Biochemist: The target is UPF0305 protein MmarC5_1148 from Methanococcus maripaludis: MIVMNSKELFKNLKEKARDYPVSDLIKVKYYFDREMKIVLKKYRENFVYSYFGLFYETLMEIKNKSESEIPTFDLDEVEIQKLNERIDFVSLELKTEKGREEIITLEKIVYPYLVFISKKPLHHLSLRFPGGNTIIEKKGIYFCPIRDAQENDLGICEFCCCKDYTDLY

The starting minibinder is: MKFDREDFSREEAREFMEKSQAVVDVIEEKEEEAEKEGDEEGAKYYRDLEEEVVKVVDAFFIDVVRPRNFR

Here is the predicted structure of the unmutated complex.
């Protein structure tokens, strides 16, 4: 098992973020715009803002943050690999859709940063999930309204720092 | 969990959501008609009906659509 330093991961992610083309980011935006057809109209504006906003804001944060701002700690490279493999696996049935490869590449930059470095939620705090609930922060701990629904799926929720809503208080 | 993701292909899930929006649109049209006629009781009925339909659609989205399309 190979141990990776947090600064080494950050340096790698920062290089990838700098190399990520604006044109690919535009393709990602178009992907979310197209996917809004499968979202009830009442949720669409918030969904586009929140899903694209998470990627855009996190990408900019990675670009602007210096390595010296990253605390030094050991990471398990096996856990990083598990996350990247999960991103690939969940996306298998969608490989042929426009913008999907660009999203997968972006996810492999943004999600490892959120999971292993910043330790922040994998959804934007402004996202109103269907039913109207949002991620809630209390005393530095994040609670997600849909975590129970996703924890046993092949999604990415098992890597997310959020706790279940049922754990509030 | 109301819906099993494995029961629905990606195309079937898209169709479910599109048809759900069409149902919601019809209900909203009936609410608007009731409001224009001053039928406050009828308008409330259709608002409540929309809420019930949306609850089911929300469950489908959370269980089936979001994991595949949005994470």
């Amino acid at each position: 098992m190979i141990v990776m330093n947090s600064k080494e991961l950050f340096k790698n992610l920062k290089e990838k973020a700098r190399d990520y083309p604006v044109s690919d980011l535009i393709k990602v935006k178009y992907y979310f715009d197209r996917e809004m057809k499968i979202v009830l109209k009442k949720y669409r504006e918030n969904f586009v803002y929140s899903y694209f906003g998470l990627f855009y804001e996190t990408l900019m944060e990675i670009k602007n943050k210096s390595e010296s701002e990253i605390p030094t700690f050991d990471l398990d490279e096996v856990e990083i690999q598990k996350l990247n493999e999960r991103i690939d696996f969940v996306s298998l049935e969608l490989k042929t859709e426009k913008g999907r490869e660009e999203i997968i590449t972006l996810e492999k930059i943004v999600y490892p940063y959120l999971v292993f470095i910043s330790k922040k939620p994998l959804h934007h705090l402004s996202l109103r999930f269907p039913g109207g609930n949002t991620i809630i922060e209390k005393k530095g701990i994040y609670f997600c309204p849909i975590r129970d629904a996703q924890e046993n799926d092949l999604g990415i929720c098992e890597f997310c720092c959020c706790k279940d809503y049922t754990d509030l208080y | 969990m109301k819906f099993d993701r494995e029961d629905f292909s990606r195309e079937e899930a898209r169709e479910f959501m599109e048809k759900s929006q069409a149902v919601v649109d019809v209900i909203e049209e009936k609410e608007e008609e009731a409001e224009k006629e001053g039928d406050e009781e009828g308008a409330k009925y259709y608002r409540d009906l929309e809420e019930e339909v949306v609850k089911v659609v929300d469950a489908f989205f959370i269980d089936v659509v979001r994991p595949r399309n949005f994470r």

Structural biologist: All structures and outcomes here come from computed predictions, not measurements.

Biochemist: What does R to L at binder position 66 do?

Structural biologist: This helix 2 arginine rests against target I146. The candidate ranks better and becomes the incumbent, the design to beat. Leucine meets target F129 instead, and a nonpolar side chain probably suits these hydrophobic surroundings better than a charged one.

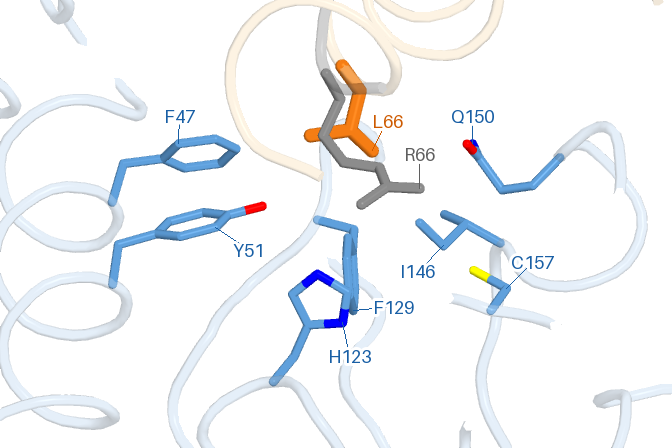
R to L at 66 near target F47, F129 and I146, with the old side chain gray, the new orange and target residues blue. These views use one predicted model apiece and draw its polar contacts as dashes; only those that persist from model to model count as bonds in the text.

Biochemist: And Q to N at position 21, with N to Q at 69?

Structural biologist: Binder Q21 touches target L40 and K41; binder N69 touches target I38 and hydrogen-bonds to E35. The ranking hardly moves, so the incumbent stays. The new asparagine bonds to the target backbone at V39 and K41, the glutamine to target Y31 and E35. Either amide length seems workable.

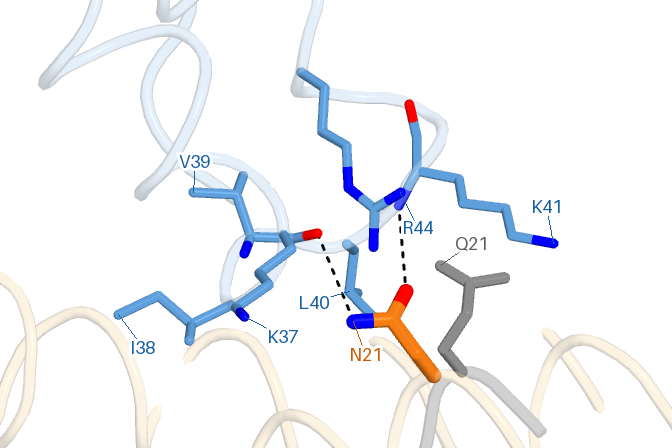
Q to N at 21, with target V39, L40 and K41.

Biochemist: What about R to H at position 5 and E to L at 18?

Structural biologist: The loop arginine lies against target L154, while the helix 1 glutamate grazes target K37. This candidate is predicted to bind better, and both mutations are kept. Histidine adds target N152, leucine still only grazes K37, and binder L66 and F70 gain target F47. That packing may help, but neither mutation can be credited alone.

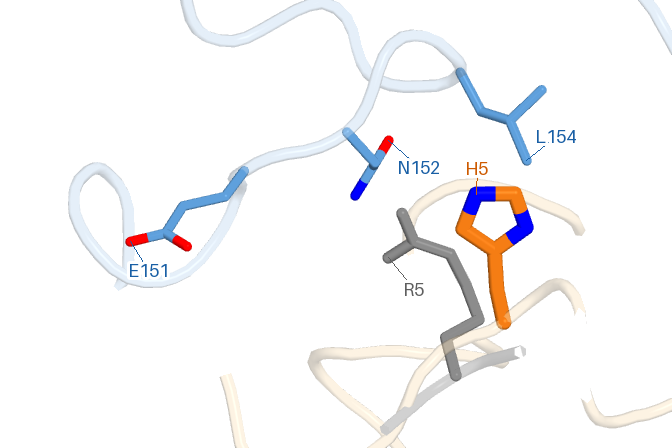
R to H at 5, beside target N152 and L154.

Biochemist: Then H to Y at position 5, with L to E at 18?

Structural biologist: Histidine touches target N152 and L154, and leucine skims K37. The pair ranks worse and is dropped. Tyrosine keeps the same partners, glutamate has no steady contact, and binder F70 loses target F47. Binder E11 also nears target E97, so repulsion may contribute.

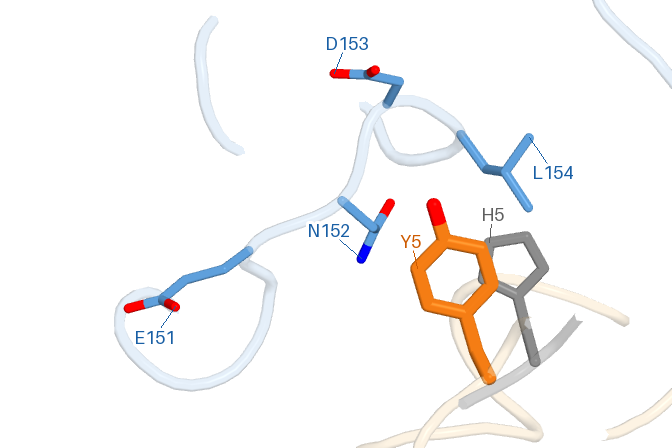
H to Y at 5, beside target N152 and L154.

Biochemist: How about F to L at position 61 and R to E at 71?

Structural biologist: Binder F61 sits against target V39, F47 and P130. The terminal arginine forms a salt bridge with target E107 and hydrogen bonds to the target backbone. By the model, this candidate is far less likely to bind. Leucine trades target F47 for Y43, and glutamate puts negative charge near E107, a plausible penalty.

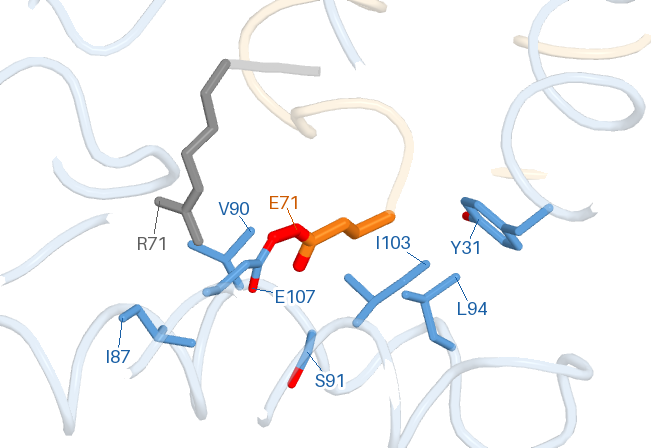
R to E at 71 near target V90, L94 and E107, with the old binder overlaid on the new pose.

Biochemist: What of V to I at position 54?

Structural biologist: Valine, in helix 2, leans on target L40. The candidate ties with the incumbent, which stays. Isoleucine touches the same leucine, so its extra carbon apparently adds little.

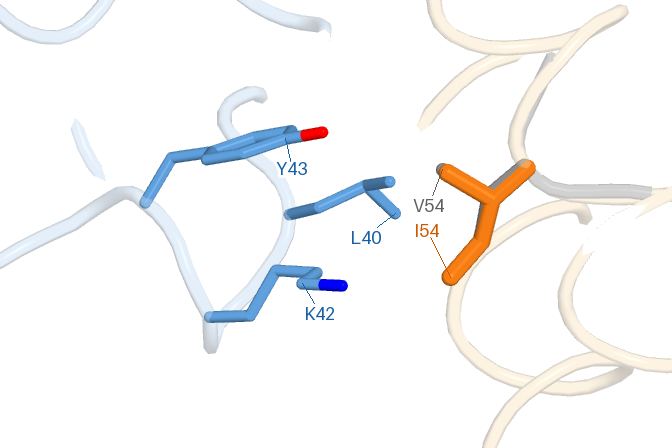
V to I at 54, near target L40, K42 and Y43.

Biochemist: And L to F at position 66?

Structural biologist: In the incumbent, leucine contacts target F47 and Y51. Predicted binding is essentially unchanged, so leucine remains. The ring also reaches target H123, F129 and I146, but binder H5, F70 and R71 lose some packing, perhaps offsetting that.

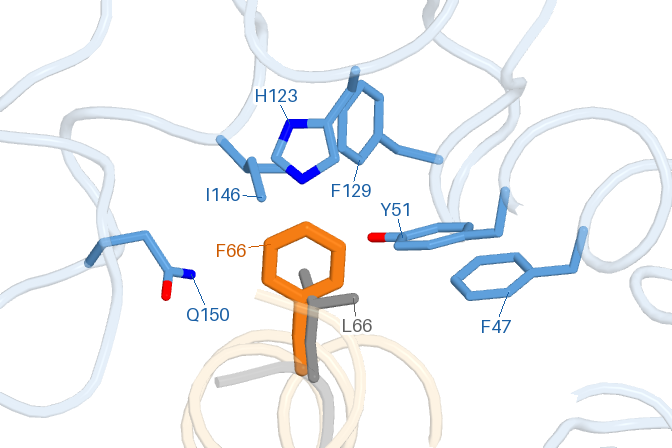
L to F at 66, among target F47, Y51, H123 and F129.

Biochemist: What happens with D to W at position 58 and P to R at 67?

Structural biologist: Aspartate hydrogen-bonds to target Y43 and the G131 backbone; proline touches target N152. The candidate ranks far worse. Arginine keeps N152, and tryptophan lies against target Y43, F47 and P130 without those hydrogen bonds. Their loss may be the cost, though replacing proline could also alter the backbone.

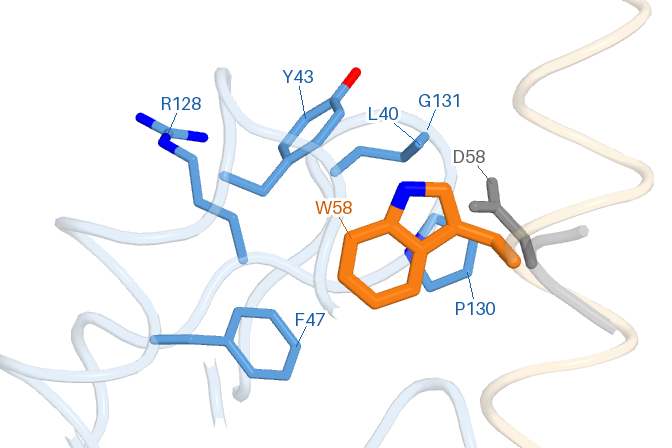
D to W at 58, with target Y43, P130 and G131.

Biochemist: And M to R at position 17, with Q to R at 21?

Structural biologist: Methionine covers target I38 and L40, and glutamine bonds to the target's K41 backbone. The pair is predicted to bind far worse. The binder cannot be placed reliably, so its new contacts are unknown. Possibly the arginines suit neither that hydrophobic patch nor the nearby lysine.

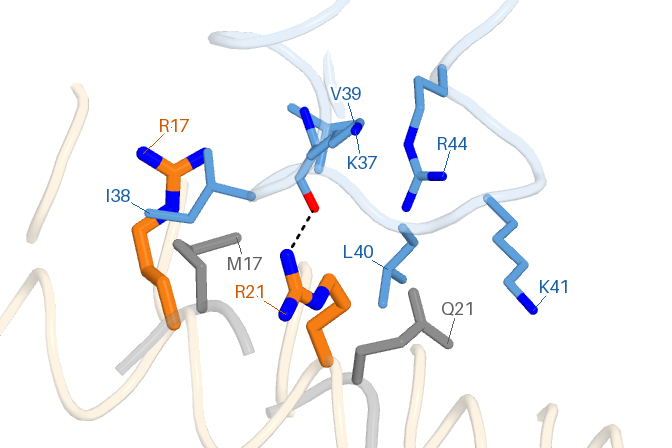
M to R at 17 and Q to R at 21, near target I38, L40 and K41.

Biochemist: What about Q to Y at position 21 and R to D at 71?

Structural biologist: Glutamine contacts target L40 and K41, while arginine pairs with target E107. This ranks far worse, with no trustworthy binding arrangement to inspect. An acid at 71 is again suspect, but so is tyrosine's bulk.

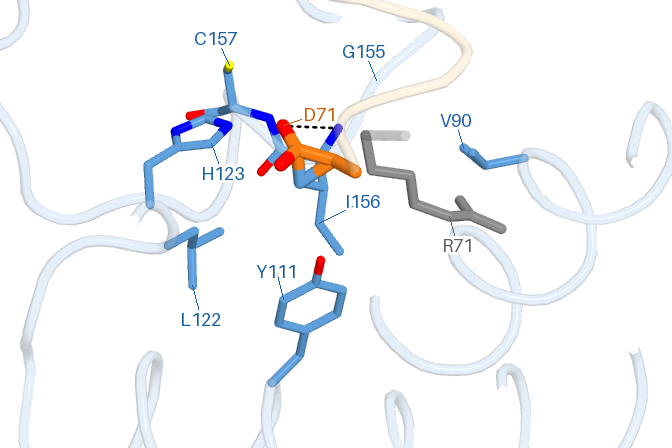
R to D at 71, with target Y111, H123 and I156.

Biochemist: How does L to W at position 66 fare?

Structural biologist: Leucine rests on target F47 and Y51. The candidate ranks about level and is not kept. Tryptophan exchanges Y51 for target H123, F129 and I146. The site seems to accommodate large rings without rewarding them.

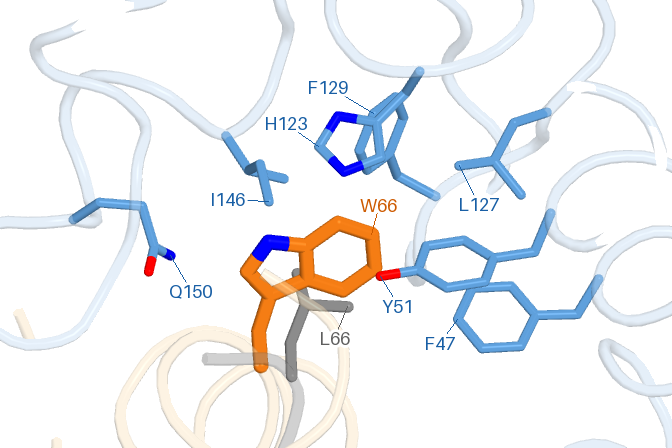
L to W at 66, among target F47, H123, F129 and I146.

Biochemist: And F to Q at position 61, with R to M at 71?

Structural biologist: Phenylalanine touches target V39, F47 and P130; arginine's partners include target I87, E107 and I156. The model finds binding about equally likely, so the incumbent stands. Glutamine retains V39 and P130 and bonds to the target's L40 backbone, while methionine touches only I156. The salt bridge thus looks dispensable here, suggesting that the earlier acids did more harm than arginine's absence, though their partner mutations differ.

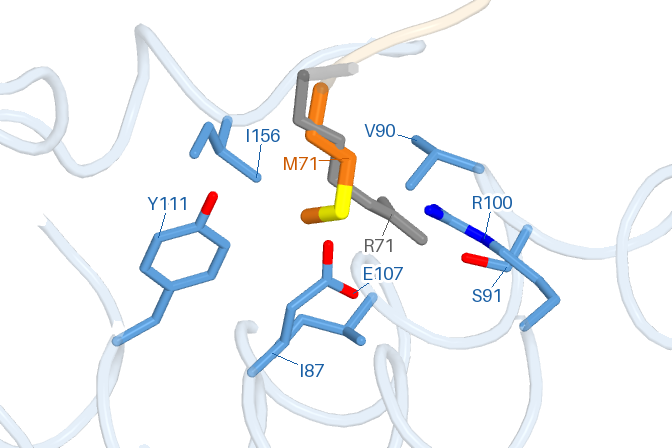
R to M at 71, near target I87, E107 and I156.

Biochemist: What does F to M at position 70 do?

Structural biologist: The ring nestles among target F32, E35, I38, V39, F47 and Y51. The ranking holds steady, and phenylalanine stays. Methionine contacts target M36, I38, F47 and Y51, so a flexible hydrophobic chain apparently can substitute.

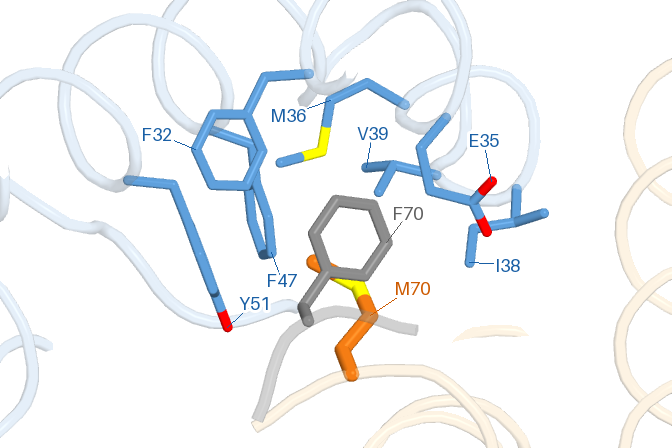
F to M at 70, among target F32, M36, F47 and Y51.

Biochemist: Then D to E at position 25 and I to T at 62?

Structural biologist: Aspartate forms a salt bridge with target K41; isoleucine lies against target P130 and I146. The candidate is predicted to bind worse. Glutamate scarcely touches K41, and threonine keeps I146 but loses P130. Either loss could explain the decline.

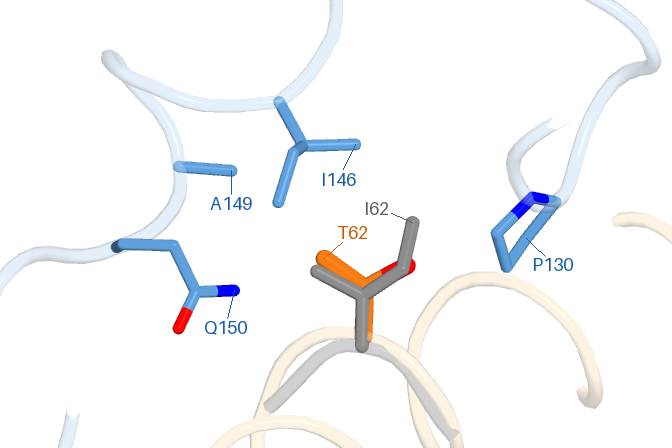
I to T at 62, near target P130, I146 and Q150.

Biochemist: How about R to D at position 10 and A to E at 22?

Structural biologist: In helix 1, arginine touches target E93 and L94 and pairs with E97; alanine has no steady contact. The candidate ranks better and becomes the incumbent. Aspartate hydrogen-bonds to target S91 despite nearby E93, and glutamate finds no lasting partner. Binder R14 gains salt bridges to target E35 and E97, which may explain the pair's advantage.

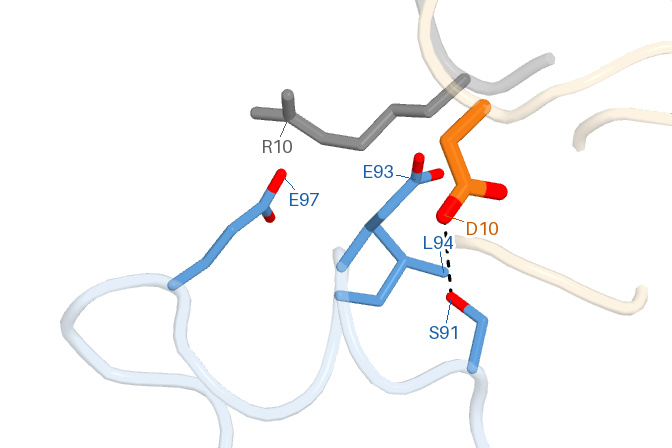
R to D at 10, with target S91, E93, L94 and E97.

Biochemist: And E to D at position 50, with D to Q at 63?

Structural biologist: Binder E50 brushes target K42, and binder D63 skims target A149, Q150 and N152. Predicted binding stays about the same, so neither mutation is kept. The new aspartate forms a salt bridge with K42, while glutamine remains peripheral. The contacts don't explain why that bridge brings no gain.

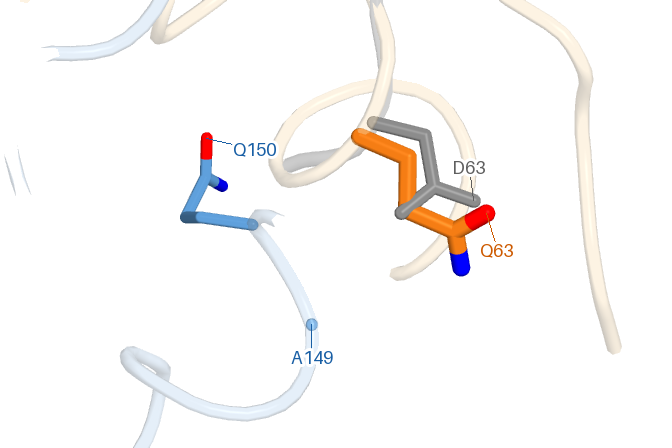
D to Q at 63, beside target A149 and Q150.

Biochemist: What about V to T at position 54?

Structural biologist: Valine contacts target L40. The result is a tie, leaving the incumbent in place. Threonine only grazes target L40, K42 and Y43, suggesting that this packing matters little.

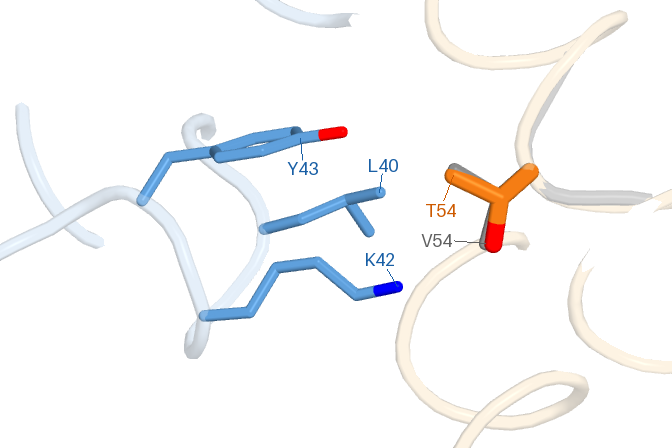
V to T at 54, near target L40, K42 and Y43.

Biochemist: And H to E at position 5, together with V to T at 54?

Structural biologist: Histidine touches target N152 and L154, and valine target L40. The candidate ranks much like the incumbent and is not adopted. Glutamate keeps only L154, and threonine again makes glancing contacts. Both positions seem tolerant of these changes.

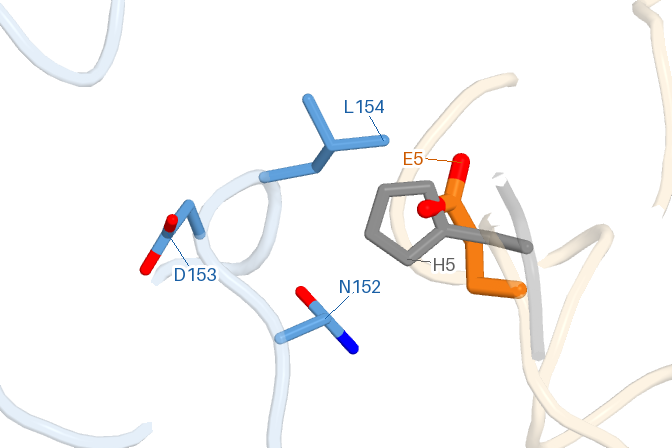
H to E at 5, beside target N152, D153 and L154.

Biochemist: Which design is best overall, and what does this target want?

Structural biologist: The best carries R to H at 5, R to D at 10, E to L at 18, A to E at 22 and R to L at 66. It ranks far better than the start, with a confidently predicted interface: MKFDHEDFSDEEAREFMLKSQEVVDVIEEKEEEAEKEGDEEGAKYYRDLEEEVVKVVDAFFIDVVLPRNFR

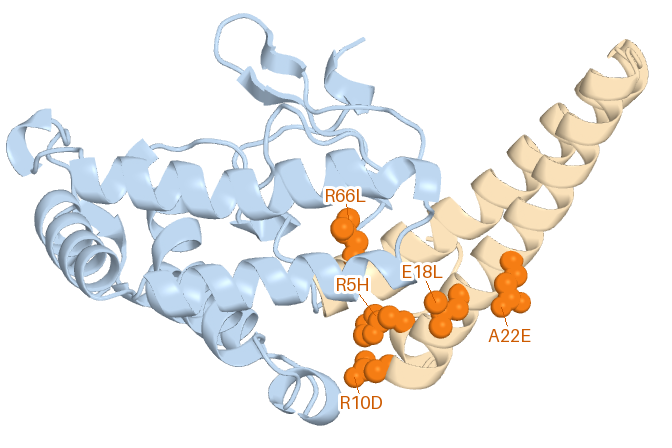
The final complex, target pale blue and binder pale orange, with side chains changed from the start as orange spheres.

Structural biologist: The predictions favor a hydrophobic center, with binder F61, L66 and F70 around target F47, binder I62 on target P130, and binder M17 on target I38. Leucine suffices at 66, methionine serves at 70, and glutamine at 61 is tolerated alongside methionine at 71.

Around that center, they favor polar partners: binder D58 for target Y43 and G131, an amide at 21 and aspartate at 25 for target K41, and binder R14 for target E35 and E97. Binder H5 with L18, and D10 with E22, help as pairs.

The cautions all come from paired mutations, so individual blame is uncertain. The predictions favor avoiding an acid at 71, arginines at 17 and 21, tryptophan at 58 with arginine at 67 and, less strongly, glutamate at 25 with threonine at 62, or tyrosine at 5 with glutamate at 18.